# Stepwise mutation of an antibody Fv against FliW

The target was flagellar assembly factor FliW from Clostridium botulinum.

Target sequence: MKLNTKYHGCIEYEEKDVIYFQKGIPGFEELNKFIIFPVEDNEVFLVFHSIENEDIGIIVTSPFNIENNYEIQLEEEQITNLKLQDEKDALVLNTVTLDSDIDKITVNLRAPIIINIKEKIGEQIIINSDKYKVKHSLFKEEA

Starting Fv, numbered sequentially along each chain: VH: QVQLVQSGAEVKKPGASVKVSCKAFGYTSTFVYMHWVRQAPGQGLEWVGWIFLGLSITNYAQKFQGRVTMTRDTSISTAYMELSRLRSDDTAVYYCARGDELQATFSIWGQGTMVTVSS VL: DIQMTQSPSSVSASVGDRVTIACRASESVFFFLNWYQQRPGKAPQLLIYAAKNLASGVPSRFSGSGSGTDFTLTINSLQPEDFATYYCQQGYISPRTFGGGTKLEIK

The predicted pose of the binder on its target:
Amino acid sequence: MKLNTKYHGCIEYEEKDVIYFQKGIPGFEELNKFIIFPVEDNEVFLVFHSIENEDIGIIVTSPFNIENNYEIQLEEEQITNLKLQDEKDALVLNTVTLDSDIDKITVNLRAPIIINIKEKIGEQIIINSDKYKVKHSLFKEEA
Amino acid sequence: QVQLVQSGAEVKKPGASVKVSCKAFGYTSTFVYMHWVRQAPGQGLEWVGWIFLGLSITNYAQKFQGRVTMTRDTSISTAYMELSRLRSDDTAVYYCARGDELQATFSIWGQGTMVTVSS
Amino acid sequence: DIQMTQSPSSVSASVGDRVTIACRASESVFFFLNWYQQRPGKAPQLLIYAAKNLASGVPSRFSGSGSGTDFTLTINSLQPEDFATYYCQQGYISPRTFGGGTKLEIK
Repeated sequence: MKLNTKYHGCIEYEEKDVIYFQKGIPGFEELNKFIIFPVEDNEVFLVFHSIENEDIGIIVTSPFNIENNYEIQLEEEQITNLKLQDEKDALVLNTVTLDSDIDKITVNLRAPIIINIKEKIGEQIIINSDKYKVKHSLFKEEA
Repeated sequence: QVQLVQSGAEVKKPGASVKVSCKAFGYTSTFVYMHWVRQAPGQGLEWVGWIFLGLSITNYAQKFQGRVTMTRDTSISTAYMELSRLRSDDTAVYYCARGDELQATFSIWGQGTMVTVSS
Repeated sequence: DIQMTQSPSSVSASVGDRVTIACRASESVFFFLNWYQQRPGKAPQLLIYAAKNLASGVPSRFSGSGSGTDFTLTINSLQPEDFATYYCQQGYISPRTFGGGTKLEIK
């Protein structure tokens, strides 16, 4: 199968690579099927891309490239909905807001995308905690 | 705990090809870059390229473009690197390496595969 | 391509000494700088990632610092097992590039 993306070229994928989002994601609730692939030559960033709308691709990163003590407490309902049986089956991604000024590039640590990598299902959740920001500076030095 | 086990040493003549395998044991995932890094005798480390295991997307160092092909078989958790038109300066230990899912580090390395190219 | 320059290329030291190894990138790699240790005949092992974070199981006598283009690896109170070759490596963009290595030898 082929996806002709607006900004990332033509991406070949198989049915097994597709991740199902029953509720879609906030802002795109009608989009239920996504794939993940690298951004150009940069392994820090990836594309979380709809296969149902060629215009909808979101830049994401692993929070563990940025925040080495990032912690998520999933509620029982979230664990059940994602069919998670083991913590190692949960993949975590956070959306990135790009800017021409590198100091203004941010990652949303408050609304992670959680994927069950065995079941190929996912959900974007909101962490109800003051510890994490919606606009966390990606390239800020930690003293 | 993931472990990477590579195929055995190879001796080749100039102009031949070599295909090195790298099999993952333990918990495995396709949300991973598998990198290949080589080291000529007495020399430093040189990046050859990567394959993203999920979608079989590749990125090769310019020096190897047209001579290297990286593939994978996810059903047996194995990545491959094939280098063609070998020459004597391709003599090196070839390592596969990866990090945890979607992470940019080489926290896990194979044991290395010695490839010797001699006439 | 981002060139990584490592210094010194070799150093002789005694057990208990403090050693500092420098790594310079030709352009900013922000915090995406890793350090590896390689013993003779062995694969490299990750020591430090993201400039300053110790990899799992790495002793606290190892530390990393720096950002942007200038980075250092420090080994406090050298132990016999620390005599190896050390490489820095930028993990920001492809092609991934390594420093030339620093061989740490027993005096």

Every structure and binding outcome described here was predicted by computation, and none was measured.

## Step 1: VH L55S

The VH L55S variant was predicted to bind far more weakly than the parent sequence, here the starting Fv. In CDR-H2, Leu55 had rested against target Tyr13, Asp17 and Phe37, whereas serine only grazed Glu12, Phe37 and Pro38. A small polar side chain probably could not cover this partly aromatic patch. VH Tyr27 also lost its hydrogen bonds to target Lys88 and Asp89. Leucine stayed.

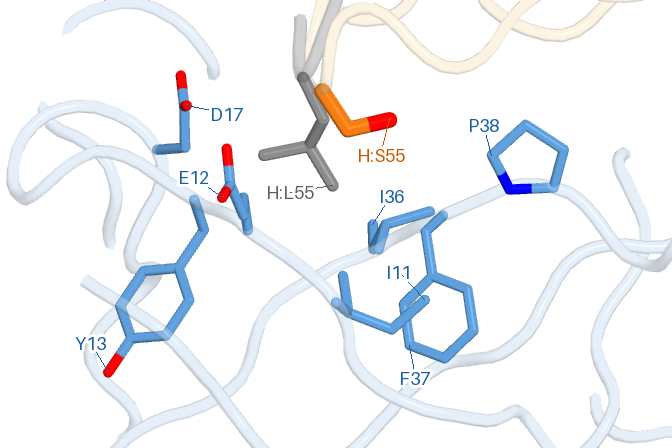
VH L55S near target Tyr13, Asp17 and Phe37, with the old side chain gray, the new one orange and target residues blue. Only one of the repeated predictions is pictured each time, with dashes for its possible hydrogen bonds; only those that persist from model to model count as bonds in the text.

## Step 2: VL R96H

The VL R96H variant's modelled grip on the target was looser than before. Arg96 in CDR-L3 had formed a salt bridge with target Glu43, which histidine replaced with a hydrogen bond and packing. VH Tyr27 and Glu101 also lost contacts, so the cause need not have been the missing charge. The mutation was dropped.

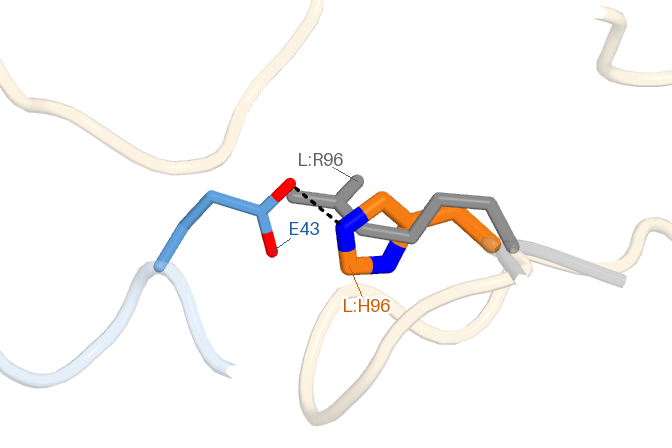
VL R96H beside target Glu43.

## Step 3: VH F31V

With VH F31V applied, predicted binding was maintained. Phe31 in CDR-H1 had covered target Ile19, Ile36, Leu91 and Ile117, while valine reached only Ile36 and Leu91. A smaller hydrophobic residue apparently sufficed on this nonpolar patch, but the parent sequence was kept.

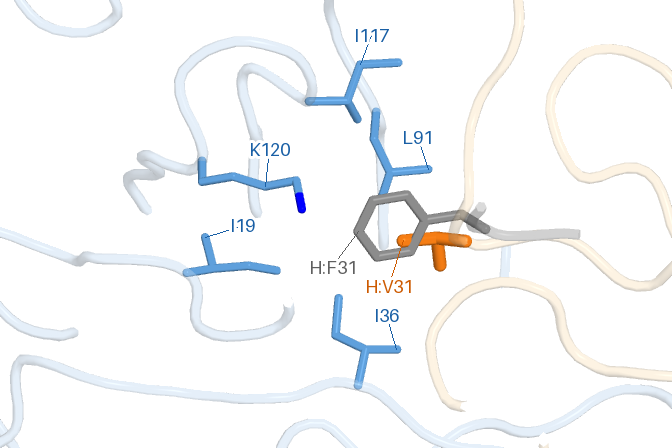
VH F31V among target Ile19, Ile36, Leu91 and Ile117.

## Step 4: VH G99P

Relative to the parent sequence, VH G99P probably weakened the computed association. Neither residue at this CDR-H3 position touched the target consistently. Proline may have constrained the loop, and VH Tyr27 shifted from target Lys88 and Asp89 to the backbone of Ile117 and Lys118, but the contacts gave no clear explanation. Glycine stayed.

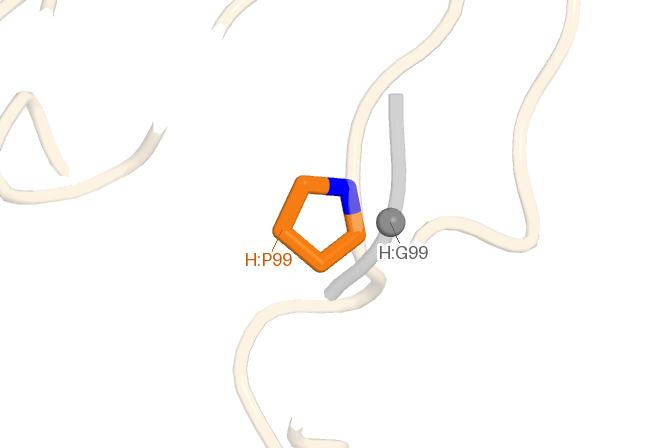
VH G99P, with no target residue close enough to be drawn.

## Step 5: VH F52Y/L53I

The VH F52Y/L53I variant showed improved binding in the prediction and became the parent sequence. In CDR-H2, Phe52 had lain against target Pro38 and Leu46. Tyrosine kept Pro38 and added a hydrogen bond to the target Ile36 backbone, while VH position 53 made no lasting contact before or after. The new hydroxyl was a plausible cause, although neither mutation was tested alone.

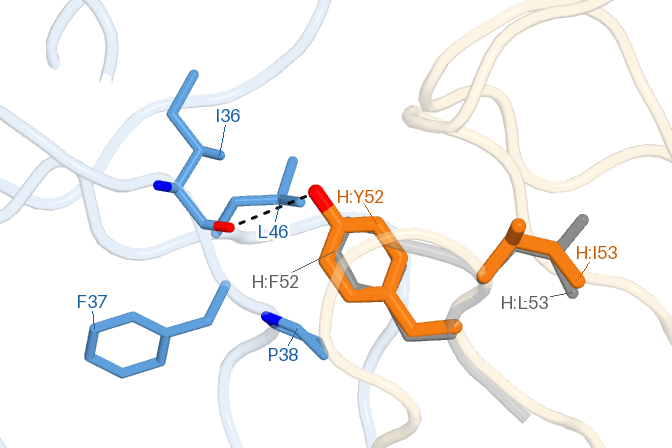
VH F52Y/L53I with target Ile36, Phe37, Pro38 and Leu46.

## Step 6: VH Y52L

The VH Y52L variant was expected to bind much more weakly than the parent sequence. Leucine still met target Pro38 but could not hydrogen-bond to the Ile36 backbone, and VH Tyr27 lost contacts too. The site seemed to prefer tyrosine, though the roles of ring and hydroxyl could not be separated. Tyrosine was retained.

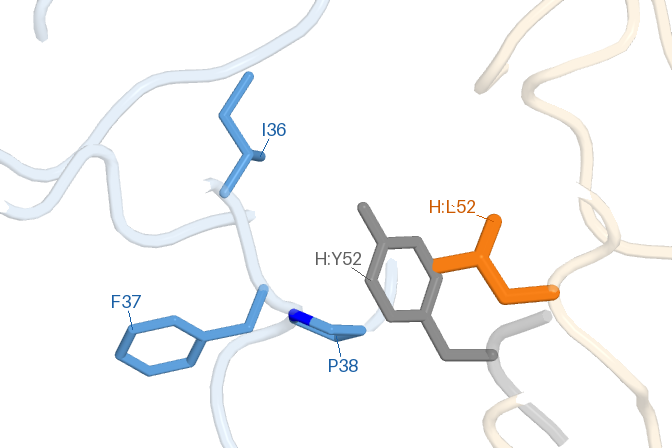
VH Y52L beside target Ile36, Phe37 and Pro38.

## Step 7: VH L102F

The VH L102F variant's predicted grip was no tighter or looser than before. Leu102 in CDR-H3 had nestled against target Leu46, Leu91 and Leu93. Phenylalanine exchanged Leu93 for Ile36 and preserved the hydrogen bond from its own backbone to target Asn65. Either hydrophobic side chain seemed to suit this surface, and leucine stayed.

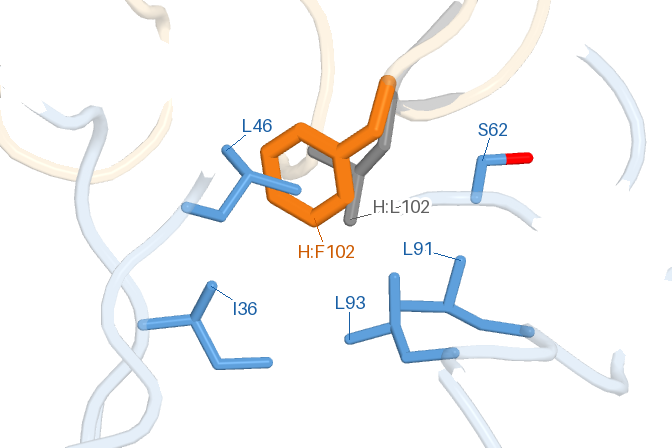
VH L102F among target Ile36, Leu46, Leu91 and Leu93.

## Step 8: VL R96H

With VL R96H applied to the parent sequence that now carried VH F52Y/L53I, computed binding was maintained. Histidine again traded the salt bridge to target Glu43 for a hydrogen bond and packing. The contrast with step 2 suggested that this mutation's effect depended on the surrounding interface. It was not adopted.

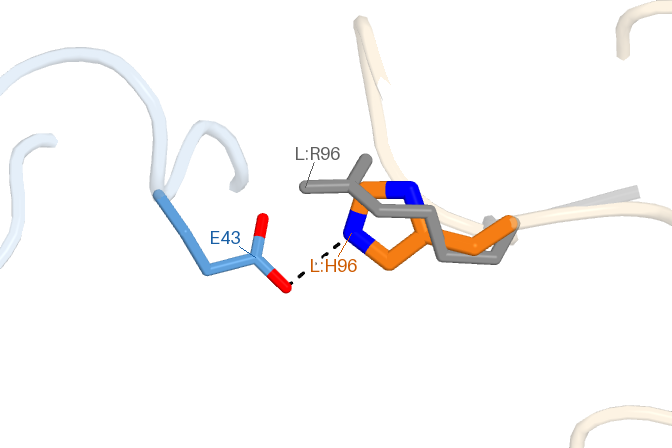
VL R96H next to target Glu43.

## Step 9: VL R96L

Relative to the parent sequence, VL R96L slightly strengthened the predicted association and was carried forward. Leucine gave up the salt bridge and simply leaned against target Glu43, which gained a hydrogen bond from VH Asn59. VH Gln103 also gained one to target Ser62. The positive charge thus appeared dispensable, and the small benefit may have come from these adjustments elsewhere.

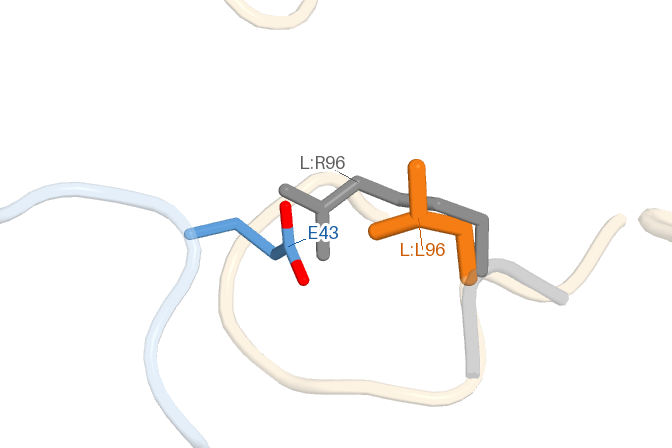
VL R96L beside target Glu43.

## Step 10: VH Y33F/F106M

The VH Y33F/F106M variant showed essentially unchanged binding in the model. In CDR-H1, Tyr33 had touched target Pro38, and phenylalanine reached Glu43 and Leu46 as well. Position 106 in CDR-H3 had no steady contact either way. The hydrogen bonds gained in step 9 disappeared, perhaps offsetting the added packing. Neither mutation was kept.

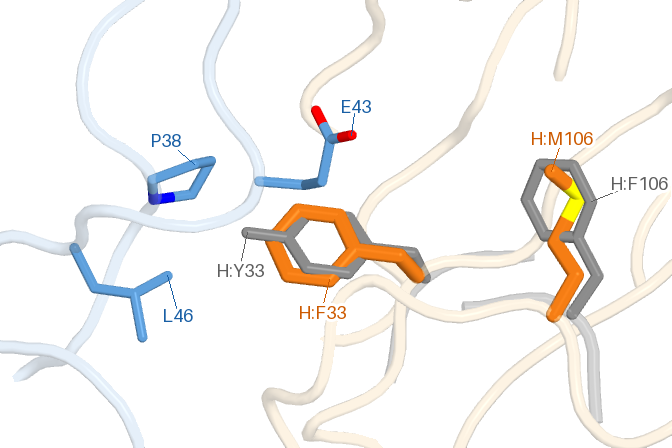
VH Y33F/F106M with target Pro38, Glu43 and Leu46.

## Step 11: VH F31D/E101F

The VH F31D/E101F variant was predicted to bind far more weakly than the parent sequence. VH Phe31 had covered target Ile19, Ile36, Leu91, Ile117 and Lys120, and Glu101 in CDR-H3 had touched target Ile117. The variant could not be placed reliably, leaving its contacts uncertain. A carboxylate facing a hydrophobic patch was a plausible liability, but the bulky VH Phe101 could also have contributed. Both mutations were discarded.

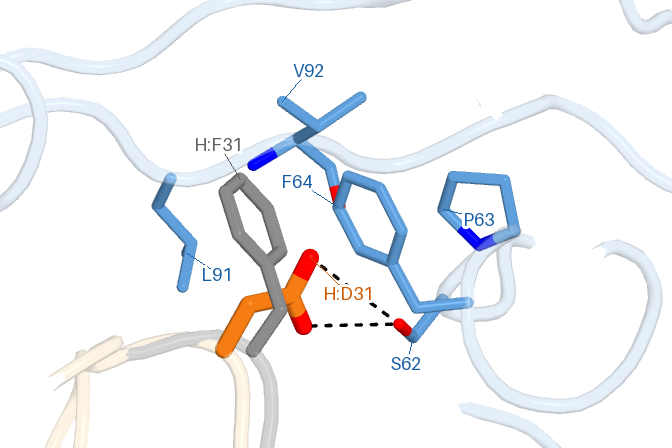
VH F31D, with the old binder laid onto the new pose, near target Ser62, Phe64, Leu91 and Val92.

## Step 12: VH E101N

The VH E101N variant's modelled grip was tighter than before, and it became the parent sequence. Glutamate had only rested against target Ile117. Asparagine hydrogen-bonded to target Ser62 and the Val92 backbone, and packed against Phe64 and Val92. Its shorter, neutral amide can both donate and accept hydrogen bonds, which probably suited this uncharged site better than a carboxylate.

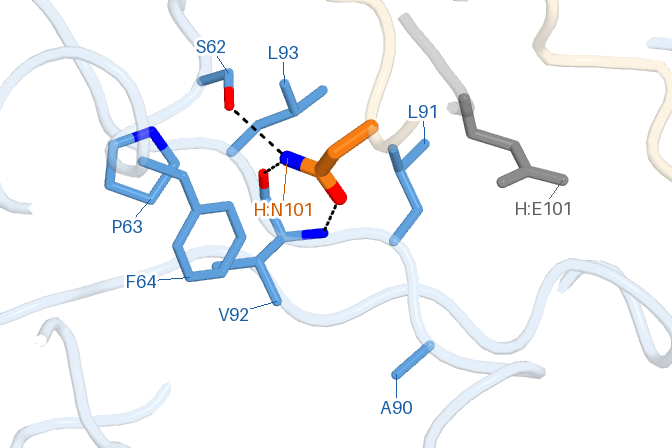
VH E101N among target Ser62, Phe64 and Val92.

## Step 13: VL S94K

With VL S94K applied, binding was expected to hold steady. Ser94 in CDR-L3 had paired backbone to backbone with target Asp41 and hydrogen-bonded to Glu43. Lysine instead bonded to the backbone of target Val39 and Glu40 and formed a salt bridge with Glu43. One polar arrangement seemed as good as the other on this acidic loop, and serine stayed.

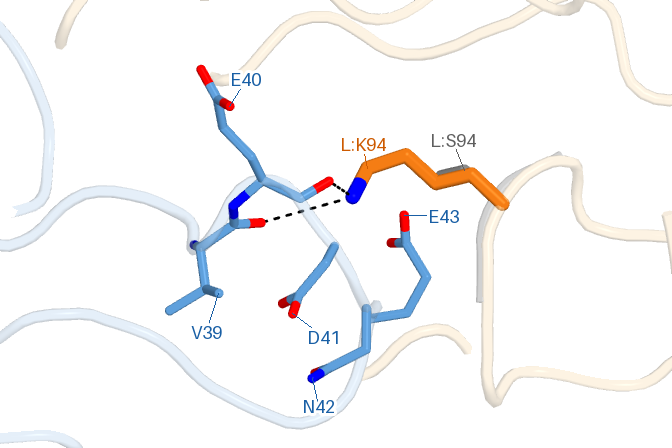
VL S94K along target Val39, Glu40, Asp41 and Glu43.

## Step 14: VH Y33K

Relative to the parent sequence, VH Y33K did not appreciably alter the computed association. Tyrosine had contacted target Pro38 and Leu46. Lysine kept Pro38, lost Leu46 and formed a salt bridge with Glu43, which may merely have compensated for the lost packing. The mutation was not kept.

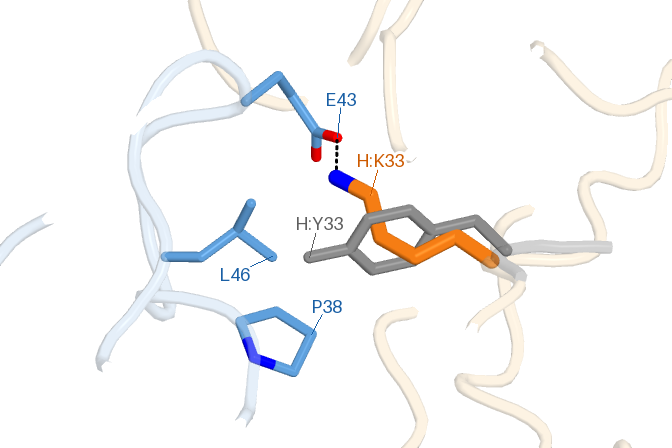
VH Y33K with target Pro38, Glu43 and Leu46.

## Step 15: VH A104H

The VH A104H variant showed about the same predicted binding. Ala104 in CDR-H3 had scarcely reached target Glu43, whereas histidine lay against it and hydrogen-bonded to its side chain and backbone. VH Trp50 lost its own packing on that glutamate, suggesting that contacts were redistributed without net gain. Alanine stayed.

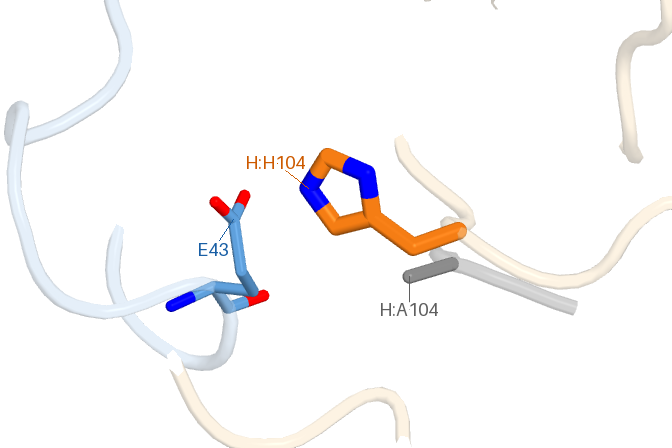
VH A104H beside target Glu43.

## Step 16: VL A50T

The VL A50T variant was expected to bind more weakly than the parent sequence. Both residues at this CDR-L2 position touched target Asn65. However, VH Asn101 lost its hydrogen bonds to target Ser62 and Val92 and its packing against Phe64. The larger, branched threonine may have nudged this part of the interface out of alignment. Alanine was retained.

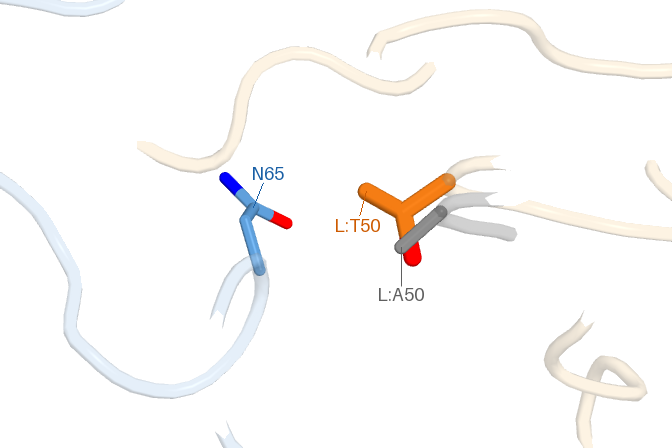
VL A50T beside target Asn65.

## Step 17: VH F31I

The VH F31I variant's computed grip was neither tighter nor looser. Isoleucine kept phenylalanine's contacts with target Ile19, Leu91 and Lys120 but lost Ile36 and Ile117. As with valine, nonpolar character seemed to matter more than the ring. The parent sequence was unchanged.

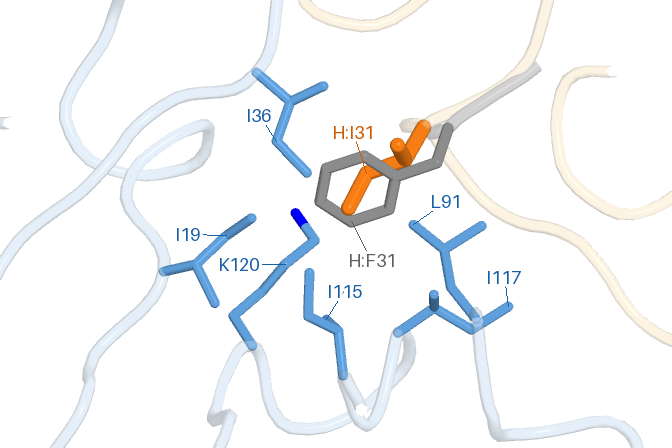
VH F31I among target Ile19, Ile36, Leu91, Ile117 and Lys120.

## Step 18: VH Q103S

With VH Q103S applied, predicted binding was maintained. Gln103 in CDR-H3 had touched target Ser62 and hydrogen-bonded to the side chain and backbone of Asn65, while serine only brushed that region. Those bonds may have contributed little, or new ones from VH Tyr27 to target Asp86 and Lys88 may have compensated. Glutamine stayed.

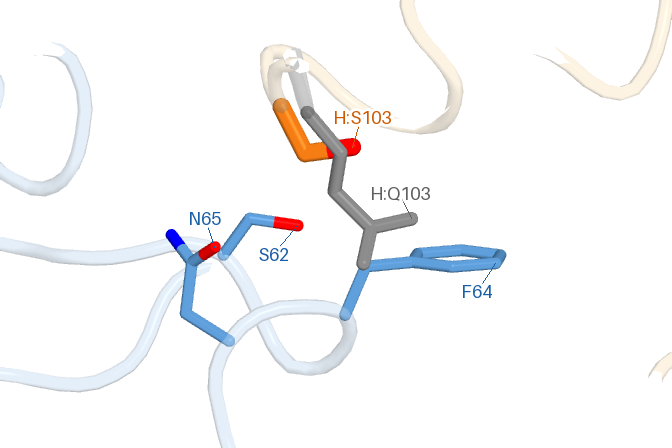
VH Q103S near target Ser62, Phe64 and Asn65.

## Step 19: VH L102P

Relative to the parent sequence, VH L102P left the modelled association about the same. Proline retained leucine's contacts with target Leu46 and Leu91 but lost Leu93, and VH Asn101 lost its bond to the target Val92 backbone. The remaining nonpolar packing apparently sufficed, and that bond alone seemed inessential. The mutation was not adopted.

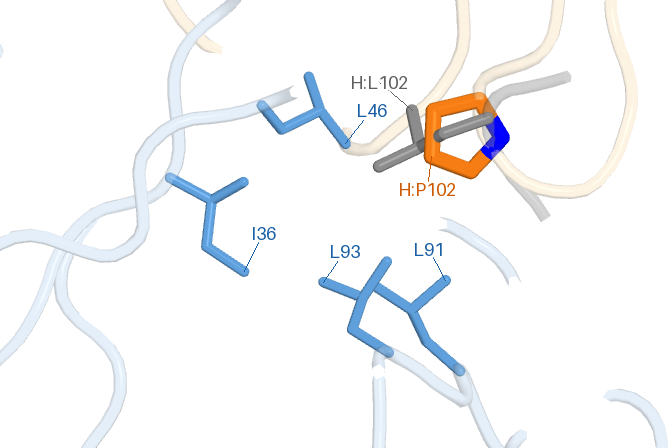
VH L102P among target Leu46, Leu91 and Leu93.

## The resulting design

The best design came from step 12 and carried VH F52Y/L53I/E101N and VL R96L. It was predicted to bind far better than the starting Fv, with a confidently modelled interface.

Final sequence: VH: QVQLVQSGAEVKKPGASVKVSCKAFGYTSTFVYMHWVRQAPGQGLEWVGWIYIGLSITNYAQKFQGRVTMTRDTSISTAYMELSRLRSDDTAVYYCARGDNLQATFSIWGQGTMVTVSS VL: DIQMTQSPSSVSASVGDRVTIACRASESVFFFLNWYQQRPGKAPQLLIYAAKNLASGVPSRFSGSGSGTDFTLTINSLQPEDFATYYCQQGYISPLTFGGGTKLEIK

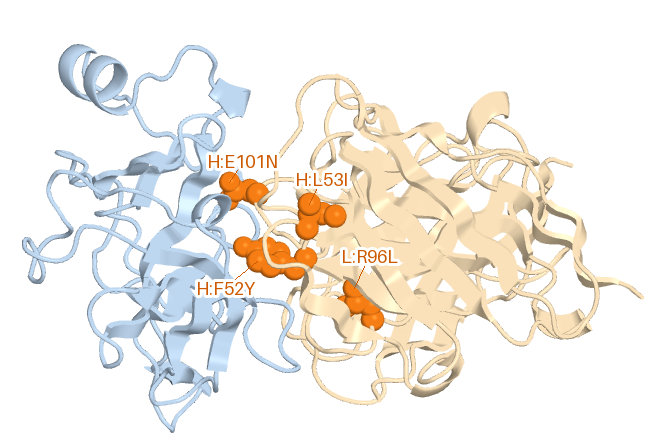
The whole final complex, with FliW pale blue, the Fv pale orange and side chains that differ from the start as orange spheres.

## What the predictions favored against FliW

The predictions favored nonpolar cover from VH. Leu55 suited the patch at target Tyr13 and Phe37. Around target Leu91, shape was more flexible: VH position 31 accepted phenylalanine, valine or isoleucine, and VH position 102 accepted leucine, phenylalanine or proline.

They also favored neutral side chains that combined packing with hydrogen bonding, namely VH Tyr52 at target Ile36 and Pro38, and VH Asn101 at target Ser62, Phe64 and Val92. Target Glu43 needed no positive partner. Leucine was slightly preferred to arginine at VL position 96, and lysine at VL 94 or VH 33 brought no gain. VH Tyr27 and Trp50 and VL Phe30, Phe32 and Tyr92 also lined the interface, but were never varied.

The models argued against serine at VH 55, leucine at VH 52, the VH F31D/E101F pair, threonine at VL 50 and, less certainly, proline at VH 99.